# Shaping an antibody against self-protective colicin-like immunity protein

The binder covers a mostly helical surface and an adjoining loop, where hydrophobic side chains lie among charged ones. The target is self-protective colicin-like immunity protein from Bacteroidota, and the binder is an antibody Fv.

Target: MNKTIEQLKGLLAEFFKYYKYKDAVNKIKDLKTSGKLSDEVWDKIKNLINDRDLPKGQALNLVAFDANLPLDEDTEDEAYKWLDLFISNIESNEIIEY

Starting binder: VH: QVQLQESGPGLVKPSQTLSLSCTVSGGPFNSNDILWSWIRQYPGKGLEWIGYINSDGSTEYNPSLKSRITISQHTSENQFSLKLNSVTVADTAVYYCARQHSLLNIPDAFHIWGQGTMVTVSS VL: QSVLTQPPSASGSPGQSVTISCTGTSSNVGLFNLVSWYQHHPGKAPKLIISEVSIRPSGVPDRFSGSKSGNTASLTVSGLQAEDEAEYYCSSFATITNMVFGGGTKLTVL

Predicted complex (target, then binder):
Amino acid sequence: MNKTIEQLKGLLAEFFKYYKYKDAVNKIKDLKTSGKLSDEVWDKIKNLINDRDLPKGQALNLVAFDANLPLDEDTEDEAYKWLDLFISNIESNEIIEY
Amino acid sequence: QVQLQESGPGLVKPSQTLSLSCTVSGGPFNSNDILWSWIRQYPGKGLEWIGYINSDGSTEYNPSLKSRITISQHTSENQFSLKLNSVTVADTAVYYCARQHSLLNIPDAFHIWGQGTMVTVSS
Amino acid sequence: QSVLTQPPSASGSPGQSVTISCTGTSSNVGLFNLVSWYQHHPGKAPKLIISEVSIRPSGVPDRFSGSKSGNTASLTVSGLQAEDEAEYYCSSFATITNMVFGGGTKLTVL
């Protein structure tokens, strides 16, 4: 299994096990901005998602089961849109309020 | 300057409950970025994390000990405590309390340690 | 649960450098910069010497340094002195709420 896929899975599963979306994203954001999240690994995670390089069906599994959040449709495209937004929210300068 | 001091009995009989307290002095007890932690060391062996309590009263325990542990805080007395039920000789150790830093309740390092108290479990 | 693996012993002569490893998983040591190192002399409290992989707290000599590559964190003690003879423990979380220590490394100064 690709190390980067394991790291993304762990990040989603561990934080969404304990926290709702807003709190999970803000905690990961604080870890990243304070240097407590590996920049090298984070860059690999972003590239994996941006390049749509996840194995077939894996994006849906990550969102539906590891993050345990509903999608509008259970498709790979909707899962990647969710992952895109997740990355964008973590990299935003704005605090996530909702 | 923050100091931590463990207190409790040095000798406990098997099947009894081990009770320890940790007194915090020289700084605030109620802080959002602090976890109050217990760690132990077996004779001739390494350190083992027992658990912590957050300022909001929530706790996290080592899964291997969870069924036997209670960590409590006594904020008016600047203390937190450890109870370990049904002890055996395997619970003989030096017990440390520690002030652990956190970021939004994500645990970080143990910055300040007590001096430790030896607890022997023997009949 | 994840175990942090350390060599059980290390040694060096005064003035030399010694590196102690701490190997975890891709999900703890690899993903996060939240590895800490503790020095423990028998009969004393453990002392934090490195936090967040590489940060030295105030009062820790600069001959102690920390780094990470992949899933392995390293503590380097340069300019080794007799007082550095101690047990060294790494720590990280096993899950984002639970802590674990490595098995410890006994450093002997020859």

H: and L: mark the binder's heavy and light chains, each numbered sequentially; unprefixed residues are the target's. Each variant is compared with the template, the best design so far. All structures and outcomes here are computed predictions, unconfirmed by experiment.

## L:glycine 30 to arginine, L:phenylalanine 32 to leucine, L:leucine 34 to phenylalanine, L:glutamate 52 to serine

Q: L:Gly30 grazes Gln7, Ser38 and Val41, while L:Phe32 contacts Leu11, Phe15, Leu31 and Leu37. L:Leu34 touches Lys36, which forms a salt bridge with L:Glu52. What do these swaps bring?

A: A large predicted loss, with no reliable binding pose. Removing the salt bridge may contribute, though no swap is tested alone.

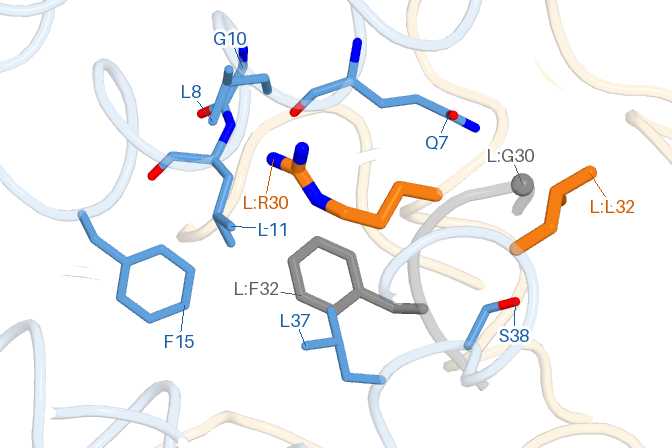
L:phenylalanine 32 to leucine and L:glycine 30 to arginine, overlaid on the template's pose near Gln7, Leu11 and Phe15, with old side chains gray, new ones orange and target residues blue. In every panel, a dashed line is a polar contact in that particular model; the text goes by what most predictions agree on, which may be fewer bonds.

## H:leucine 103 to phenylalanine, L:serine 26 to valine

Q: H:Leu103, in CDR-H3, rests against Asp30, Leu31 and Lys36. L:Ser26, in CDR-L1, meets Gln7 through packing and a backbone hydrogen bond. How do larger side chains fare?

A: They give a predicted gain and join the template. H:Phe103 adds Ser34, while L:Val26 adds Lys3 and Glu6. Broader packing at either site could be responsible.

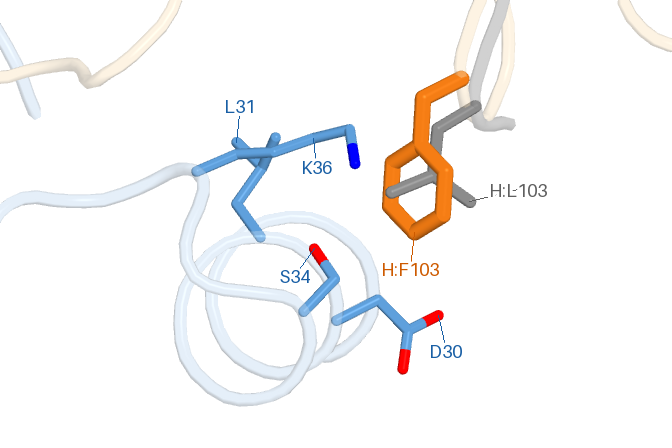
H:leucine 103 to phenylalanine beside Asp30, Leu31, Ser34 and Lys36.

## H:phenylalanine 103 to isoleucine, L:leucine 31 to phenylalanine

Q: H:Phe103 covers Asp30, Leu31, Ser34 and Lys36. L:Leu31 contacts Gln7, Leu11, Leu37 and Val41 and pairs backbones with Ser38. What if one loses a ring and the other acquires one?

A: The predicted loss is large, and the binder cannot be placed with confidence. Isoleucine may cover too little, or the new ring may crowd its site.

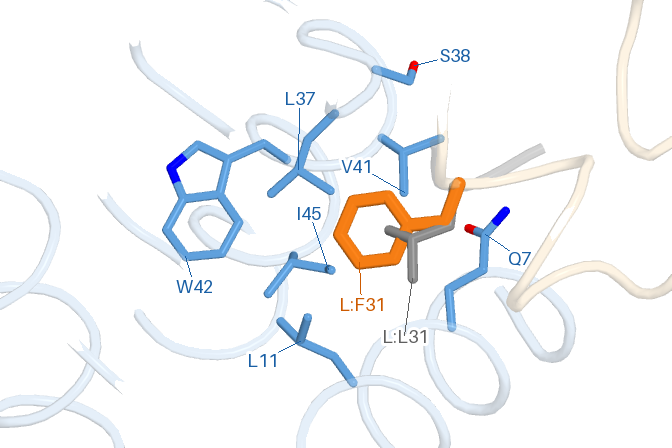
L:leucine 31 to phenylalanine among Gln7, Leu11, Leu37 and Val41.

## H:leucine 104 to isoleucine, L:leucine 34 to phenylalanine

Q: H:Leu104 lies against Lys27 and Asp30, with a backbone hydrogen bond to Lys27, and L:Leu34 touches Lys36. What follows from replacing both?

A: A predicted loss. Both new residues reach Leu31 and H:Asp108 bridges to Lys36, but L:Val26 loses Lys3 and its Gln7 hydrogen bond. Isoleucine, branched near the backbone, may fit H:104 poorly.

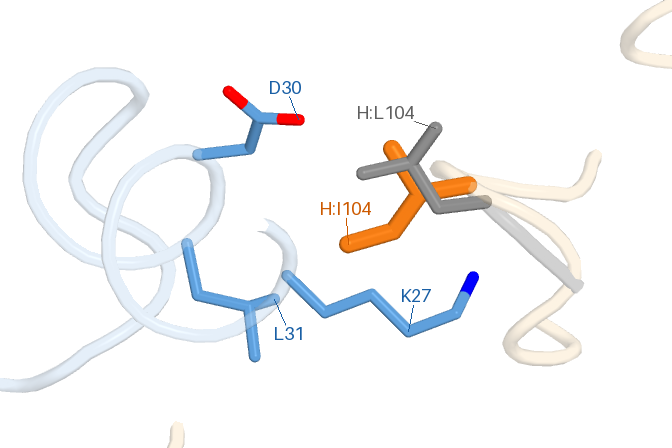
H:leucine 104 to isoleucine beside Lys27, Asp30 and Leu31.

## H:histidine 101 to glutamate, H:leucine 104 to serine

Q: H:His101 has no lasting target contact, and H:Leu104 leans on Lys27 and Asp30. How does this pair do?

A: It yields a predicted gain and is carried forward. H:Ser104 keeps the backbone bond to Lys27 and hydrogen-bonds to Asp30. A small hydroxyl side chain probably suits these charged neighbours, although H:Glu101, also without steady contact, could help indirectly.

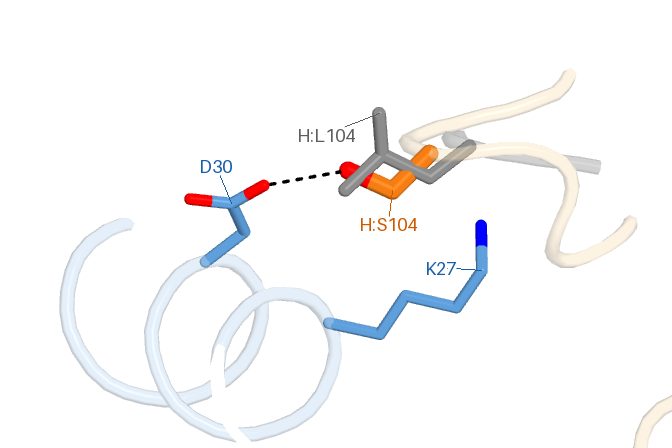
H:leucine 104 to serine beside Lys27 and Asp30.

## H:phenylalanine 103 to valine, L:leucine 31 to asparagine, L:asparagine 33 to aspartate, L:threonine 97 to proline

Q: H:Phe103 lies over Leu31 and its neighbours, L:Leu31 against Leu11, Leu37 and Val41, and L:Thr97 against Tyr18. L:Asn33 hydrogen-bonds to the Gly35 and Lys36 backbones. What happens when all four change?

A: A large predicted loss follows, leaving no dependable pose. Reduced hydrophobic packing is one plausible cause; another is that aspartate lacks asparagine's side-chain hydrogen-bond donor.

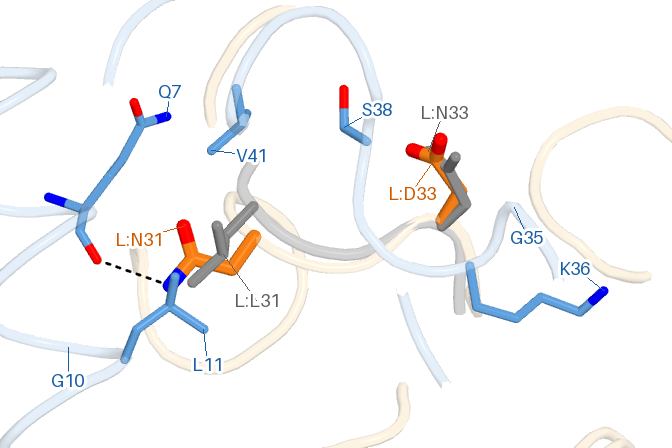
L:leucine 31 to asparagine and L:asparagine 33 to aspartate near Leu11, Gly35 and Lys36.

## H:isoleucine 106 to methionine, L:serine 27 to lysine

Q: H:Ile106 contacts Leu31, while L:Ser27 skims Glu6, Gln7 and Gly10. What do longer side chains do?

A: They produce a large predicted loss. Methionine adds Phe15 and Lys27, and lysine reaches Glu14. However, L:Val26 loses Lys3 and its Gln7 bond, and L:Leu31 leaves Val41. CDR-L1 may shift, but the contacts hardly explain so large an effect.

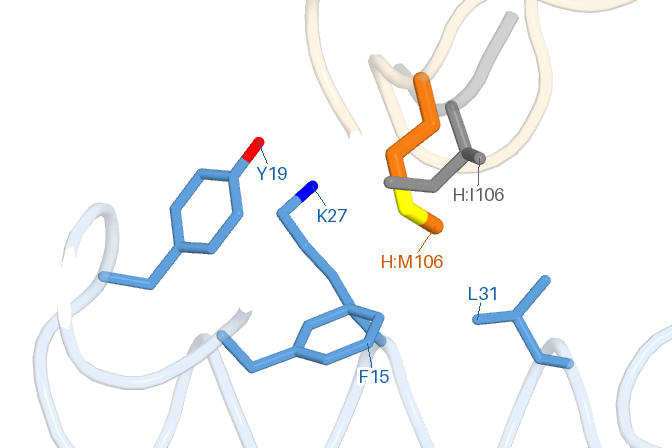
H:isoleucine 106 to methionine among Phe15, Tyr19, Lys27 and Leu31.

## H:serine 104 to arginine, L:isoleucine 96 to leucine

Q: H:Ser104 bonds to Lys27 and Asp30. L:Ile96, in CDR-L3, touches Glu14, Phe15 and Tyr18, with a backbone bond to Glu14. How does the variant compare?

A: It shows a predicted loss. Arginine forms a salt bridge with Asp30, but L:Leu96 gives up Tyr18 and the Glu14 bond, suggesting that isoleucine's shape matters there.

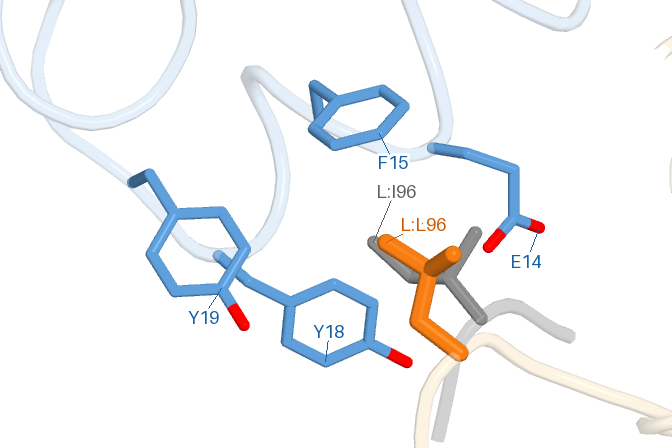
L:isoleucine 96 to leucine beside Glu14, Phe15 and Tyr18.

## H:serine 104 to phenylalanine, L:leucine 34 to phenylalanine

Q: H:Ser104 hydrogen-bonds to Lys27 and Asp30, and L:Leu34 meets Lys36. What comes of two aromatic rings?

A: The result is a large predicted loss and an uncertain pose. H:Phe104 cannot replace the hydroxyl's bond to Asp30, and its bulk may obstruct this charged patch.

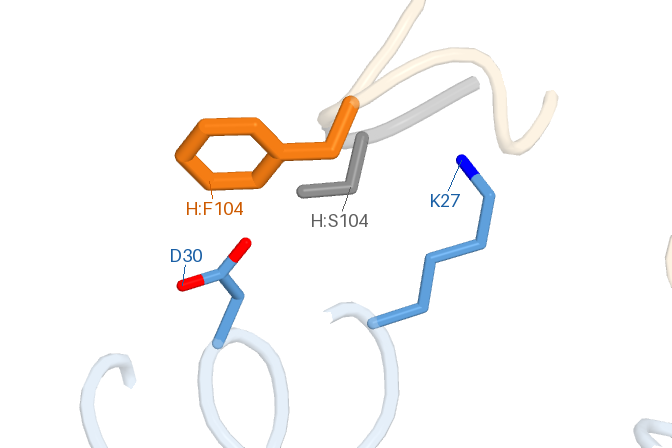
H:serine 104 to phenylalanine near Lys27 and Asp30.

## H:phenylalanine 103 to leucine, L:glycine 30 to methionine

Q: H:Phe103 spans Asp30, Leu31, Ser34 and Lys36, while L:Gly30 brushes Gln7, Ser38 and Val41. Which way does this variant go?

A: Toward a predicted loss. Methionine meets Gln7, but H:Leu103 misses Ser34, and L:Val26 loses Lys3 and its Gln7 bond. This fits a preference for phenylalanine at H:103 without isolating it.

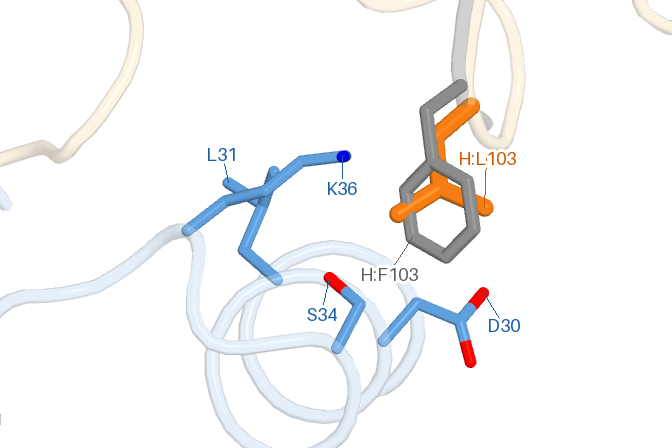
H:phenylalanine 103 to leucine beside Asp30, Leu31, Ser34 and Lys36.

## L:serine 27 to threonine, L:leucine 31 to isoleucine

Q: L:Ser27 lightly touches Glu6, Gln7 and Gly10, and L:Leu31 nestles among Leu11, Leu37 and Val41. What do these conservative swaps bring?

A: A predicted loss. Threonine settles against Gly10, while isoleucine gains Gln7 but loses Leu37 and Val41. Moving the branch point may shorten its reach into that hydrophobic patch.

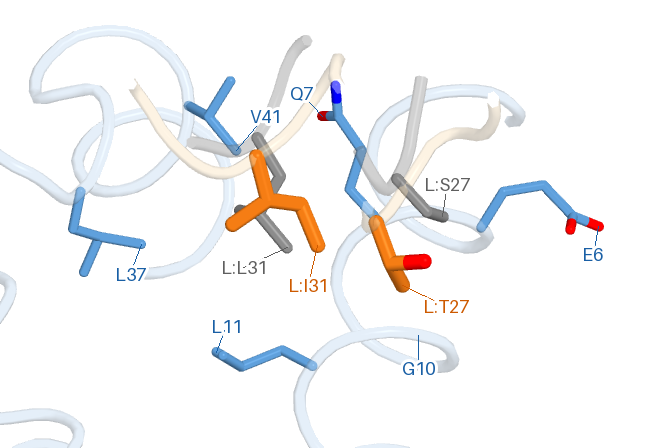
L:leucine 31 to isoleucine and L:serine 27 to threonine near Gly10, Leu11, Leu37 and Val41.

## H:asparagine 105 to glycine, L:threonine 95 to serine

Q: H:Asn105 grazes Lys27, and L:Thr95 grazes Glu14 and Tyr18. What does trimming them do?

A: It brings a predicted gain, and the variant becomes the template. Both positions stay marginal, but neighbouring H:Ile106 now contacts Phe15. Glycine's flexibility may let CDR-H3 settle closer.

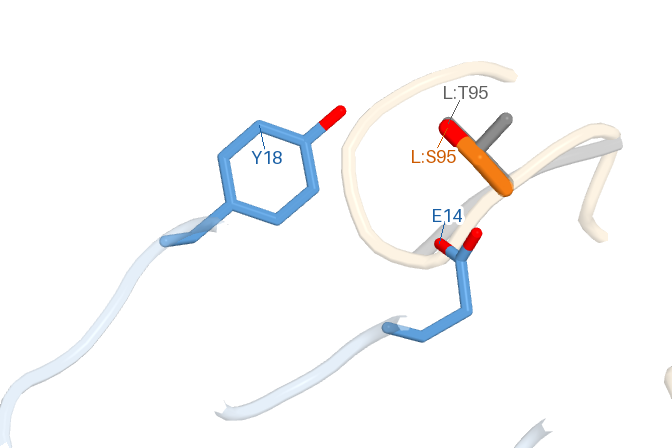
L:threonine 95 to serine near Glu14 and Tyr18.

## L:phenylalanine 32 to leucine, L:leucine 34 to phenylalanine, L:phenylalanine 93 to leucine, L:threonine 97 to isoleucine

Q: L:Phe32 contacts Phe15, Leu31 and Leu37, and L:Leu34 contacts Lys36. L:Thr97 touches and hydrogen-bonds to Tyr18; L:Phe93 has no stable target contact. How does this combination fare?

A: It earns a predicted gain, and all four swaps are kept. L:Leu32 retains its partners, L:Phe34 adds Leu31, L:Ile97 meets Tyr18 without the bond, and H:Asp108 bridges to Lys36. Since L:Phe34 also appears in losing variants, its value may depend on accompanying swaps, perhaps ones that make room.

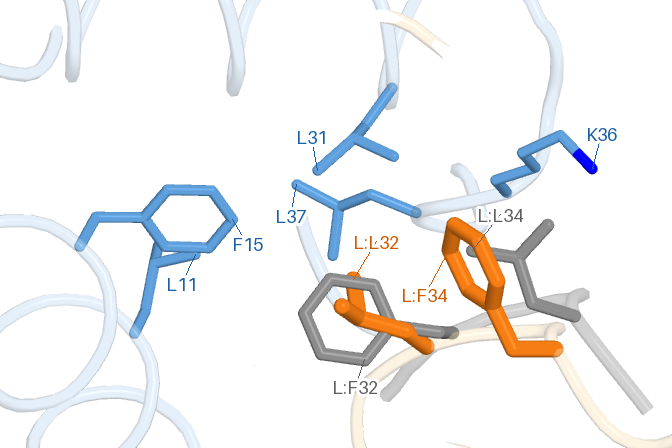
L:phenylalanine 32 to leucine and L:leucine 34 to phenylalanine among Phe15, Leu31, Lys36 and Leu37.

## H:serine 104 to isoleucine, L:phenylalanine 34 to leucine, L:glutamate 52 to isoleucine, L:isoleucine 96 to asparagine

Q: H:Ser104 bonds to Lys27 and Asp30, L:Phe34 covers Leu31 and Lys36, and L:Glu52 pairs with Lys36. L:Ile96 contacts Glu14, Phe15, Tyr18 and Tyr19. What is the combined effect?

A: A large predicted loss. The Asp30 hydrogen bond and both Lys36 salt bridges disappear, L:Leu34 misses Leu31, and L:Asn96 leaves Phe15 and Tyr18. The likely problem is mismatched chemistry: hydrocarbons face charges, and an amide faces aromatic rings.

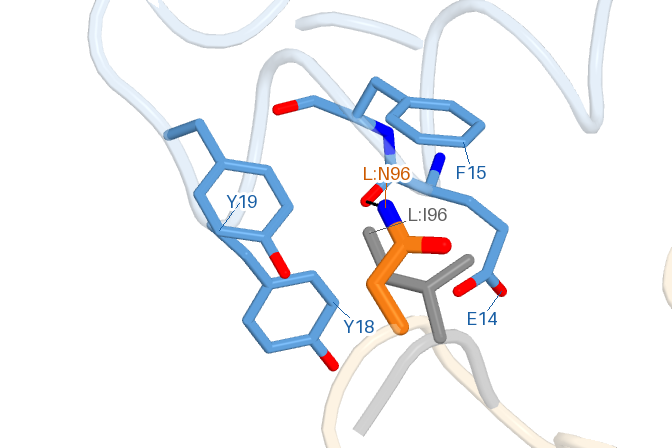
L:isoleucine 96 to asparagine beside Glu14, Phe15, Tyr18 and Tyr19.

## H:phenylalanine 103 to tyrosine, H:glycine 105 to serine, L:leucine 32 to serine, L:phenylalanine 34 to threonine

Q: H:Phe103, L:Leu32 and L:Phe34 all contact Leu31, while H:Gly105 skims Tyr19 and Lys27. What happens with a hydroxyl at each position?

A: The variant suffers a large predicted loss, and no trustworthy pose emerges. Polar groups probably disrupt the hydrophobic cluster around Leu31.

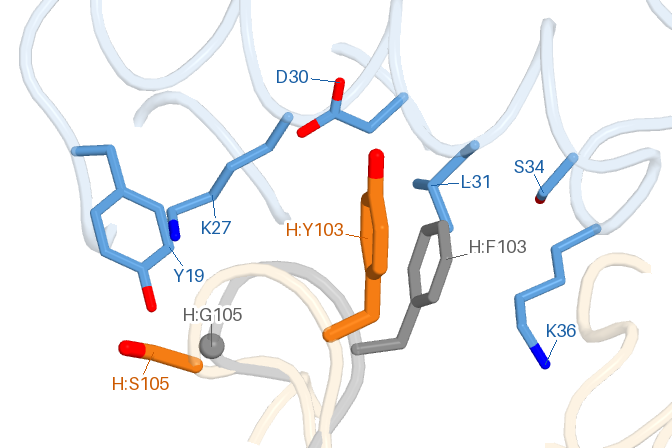
H:phenylalanine 103 to tyrosine and H:glycine 105 to serine, overlaid on the template's pose near Tyr19, Lys27, Leu31 and Ser34.

## L:leucine 31 to phenylalanine, L:phenylalanine 34 to tyrosine

Q: L:Leu31 now touches Gln7, Gly10 and Leu11, and L:Phe34 touches Leu31 and Lys36. How do their replacements do?

A: They give a predicted loss. Tyrosine keeps the same partners, but L:Phe31 trades Gly10 for Val41, and L:Val26 leaves Glu6 and Gln7. The ring at L:31 may displace CDR-L1.

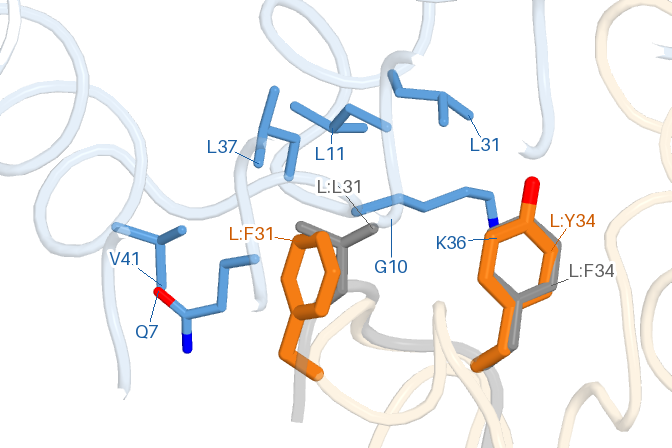
L:leucine 31 to phenylalanine and L:phenylalanine 34 to tyrosine near Gln7, Leu11, Leu31 and Lys36.

## What this target wants

The best design, a large predicted gain over the start, carries H:Glu101, H:Phe103, H:Ser104, H:Gly105, L:Val26, L:Leu32, L:Phe34, L:Leu93, L:Ser95 and L:Ile97.

Its sequence: VH: QVQLQESGPGLVKPSQTLSLSCTVSGGPFNSNDILWSWIRQYPGKGLEWIGYINSDGSTEYNPSLKSRITISQHTSENQFSLKLNSVTVADTAVYYCARQESFSGIPDAFHIWGQGTMVTVSS VL: QSVLTQPPSASGSPGQSVTISCTGTVSNVGLLNFVSWYQHHPGKAPKLIISEVSIRPSGVPDRFSGSKSGNTASLTVSGLQAEDEAEYYCSSLASIINMVFGGGTKLTVL

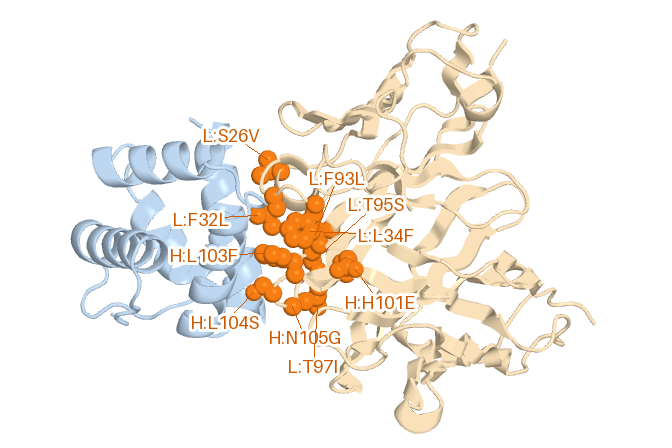
The final complex, with the target pale blue, the binder pale orange and side chains that differ from the start as orange spheres.

The predictions favor a hydrophobic centre, with H:Phe103, H:Ile106, L:Leu32 and L:Phe34 surrounding Leu31. Beside it, they favor L:Leu31 against Leu11, L:Val26 against Glu6 and Gln7, and isoleucines at L:96 and L:97 against Tyr18.

They also favor polar partners for polar features: H:Ser104 for Asp30, L:Asn33 for the Gly35 and Lys36 backbones, and acidic L:Glu52 and H:Asp108 for Lys36's charge.

They disfavor variants that replace L:Leu31 or L:Ile96, put bulk in place of H:Ser104, remove the acid at L:52 or make the centre polar. Because every variant combines swaps, these preferences for individual positions remain inferences.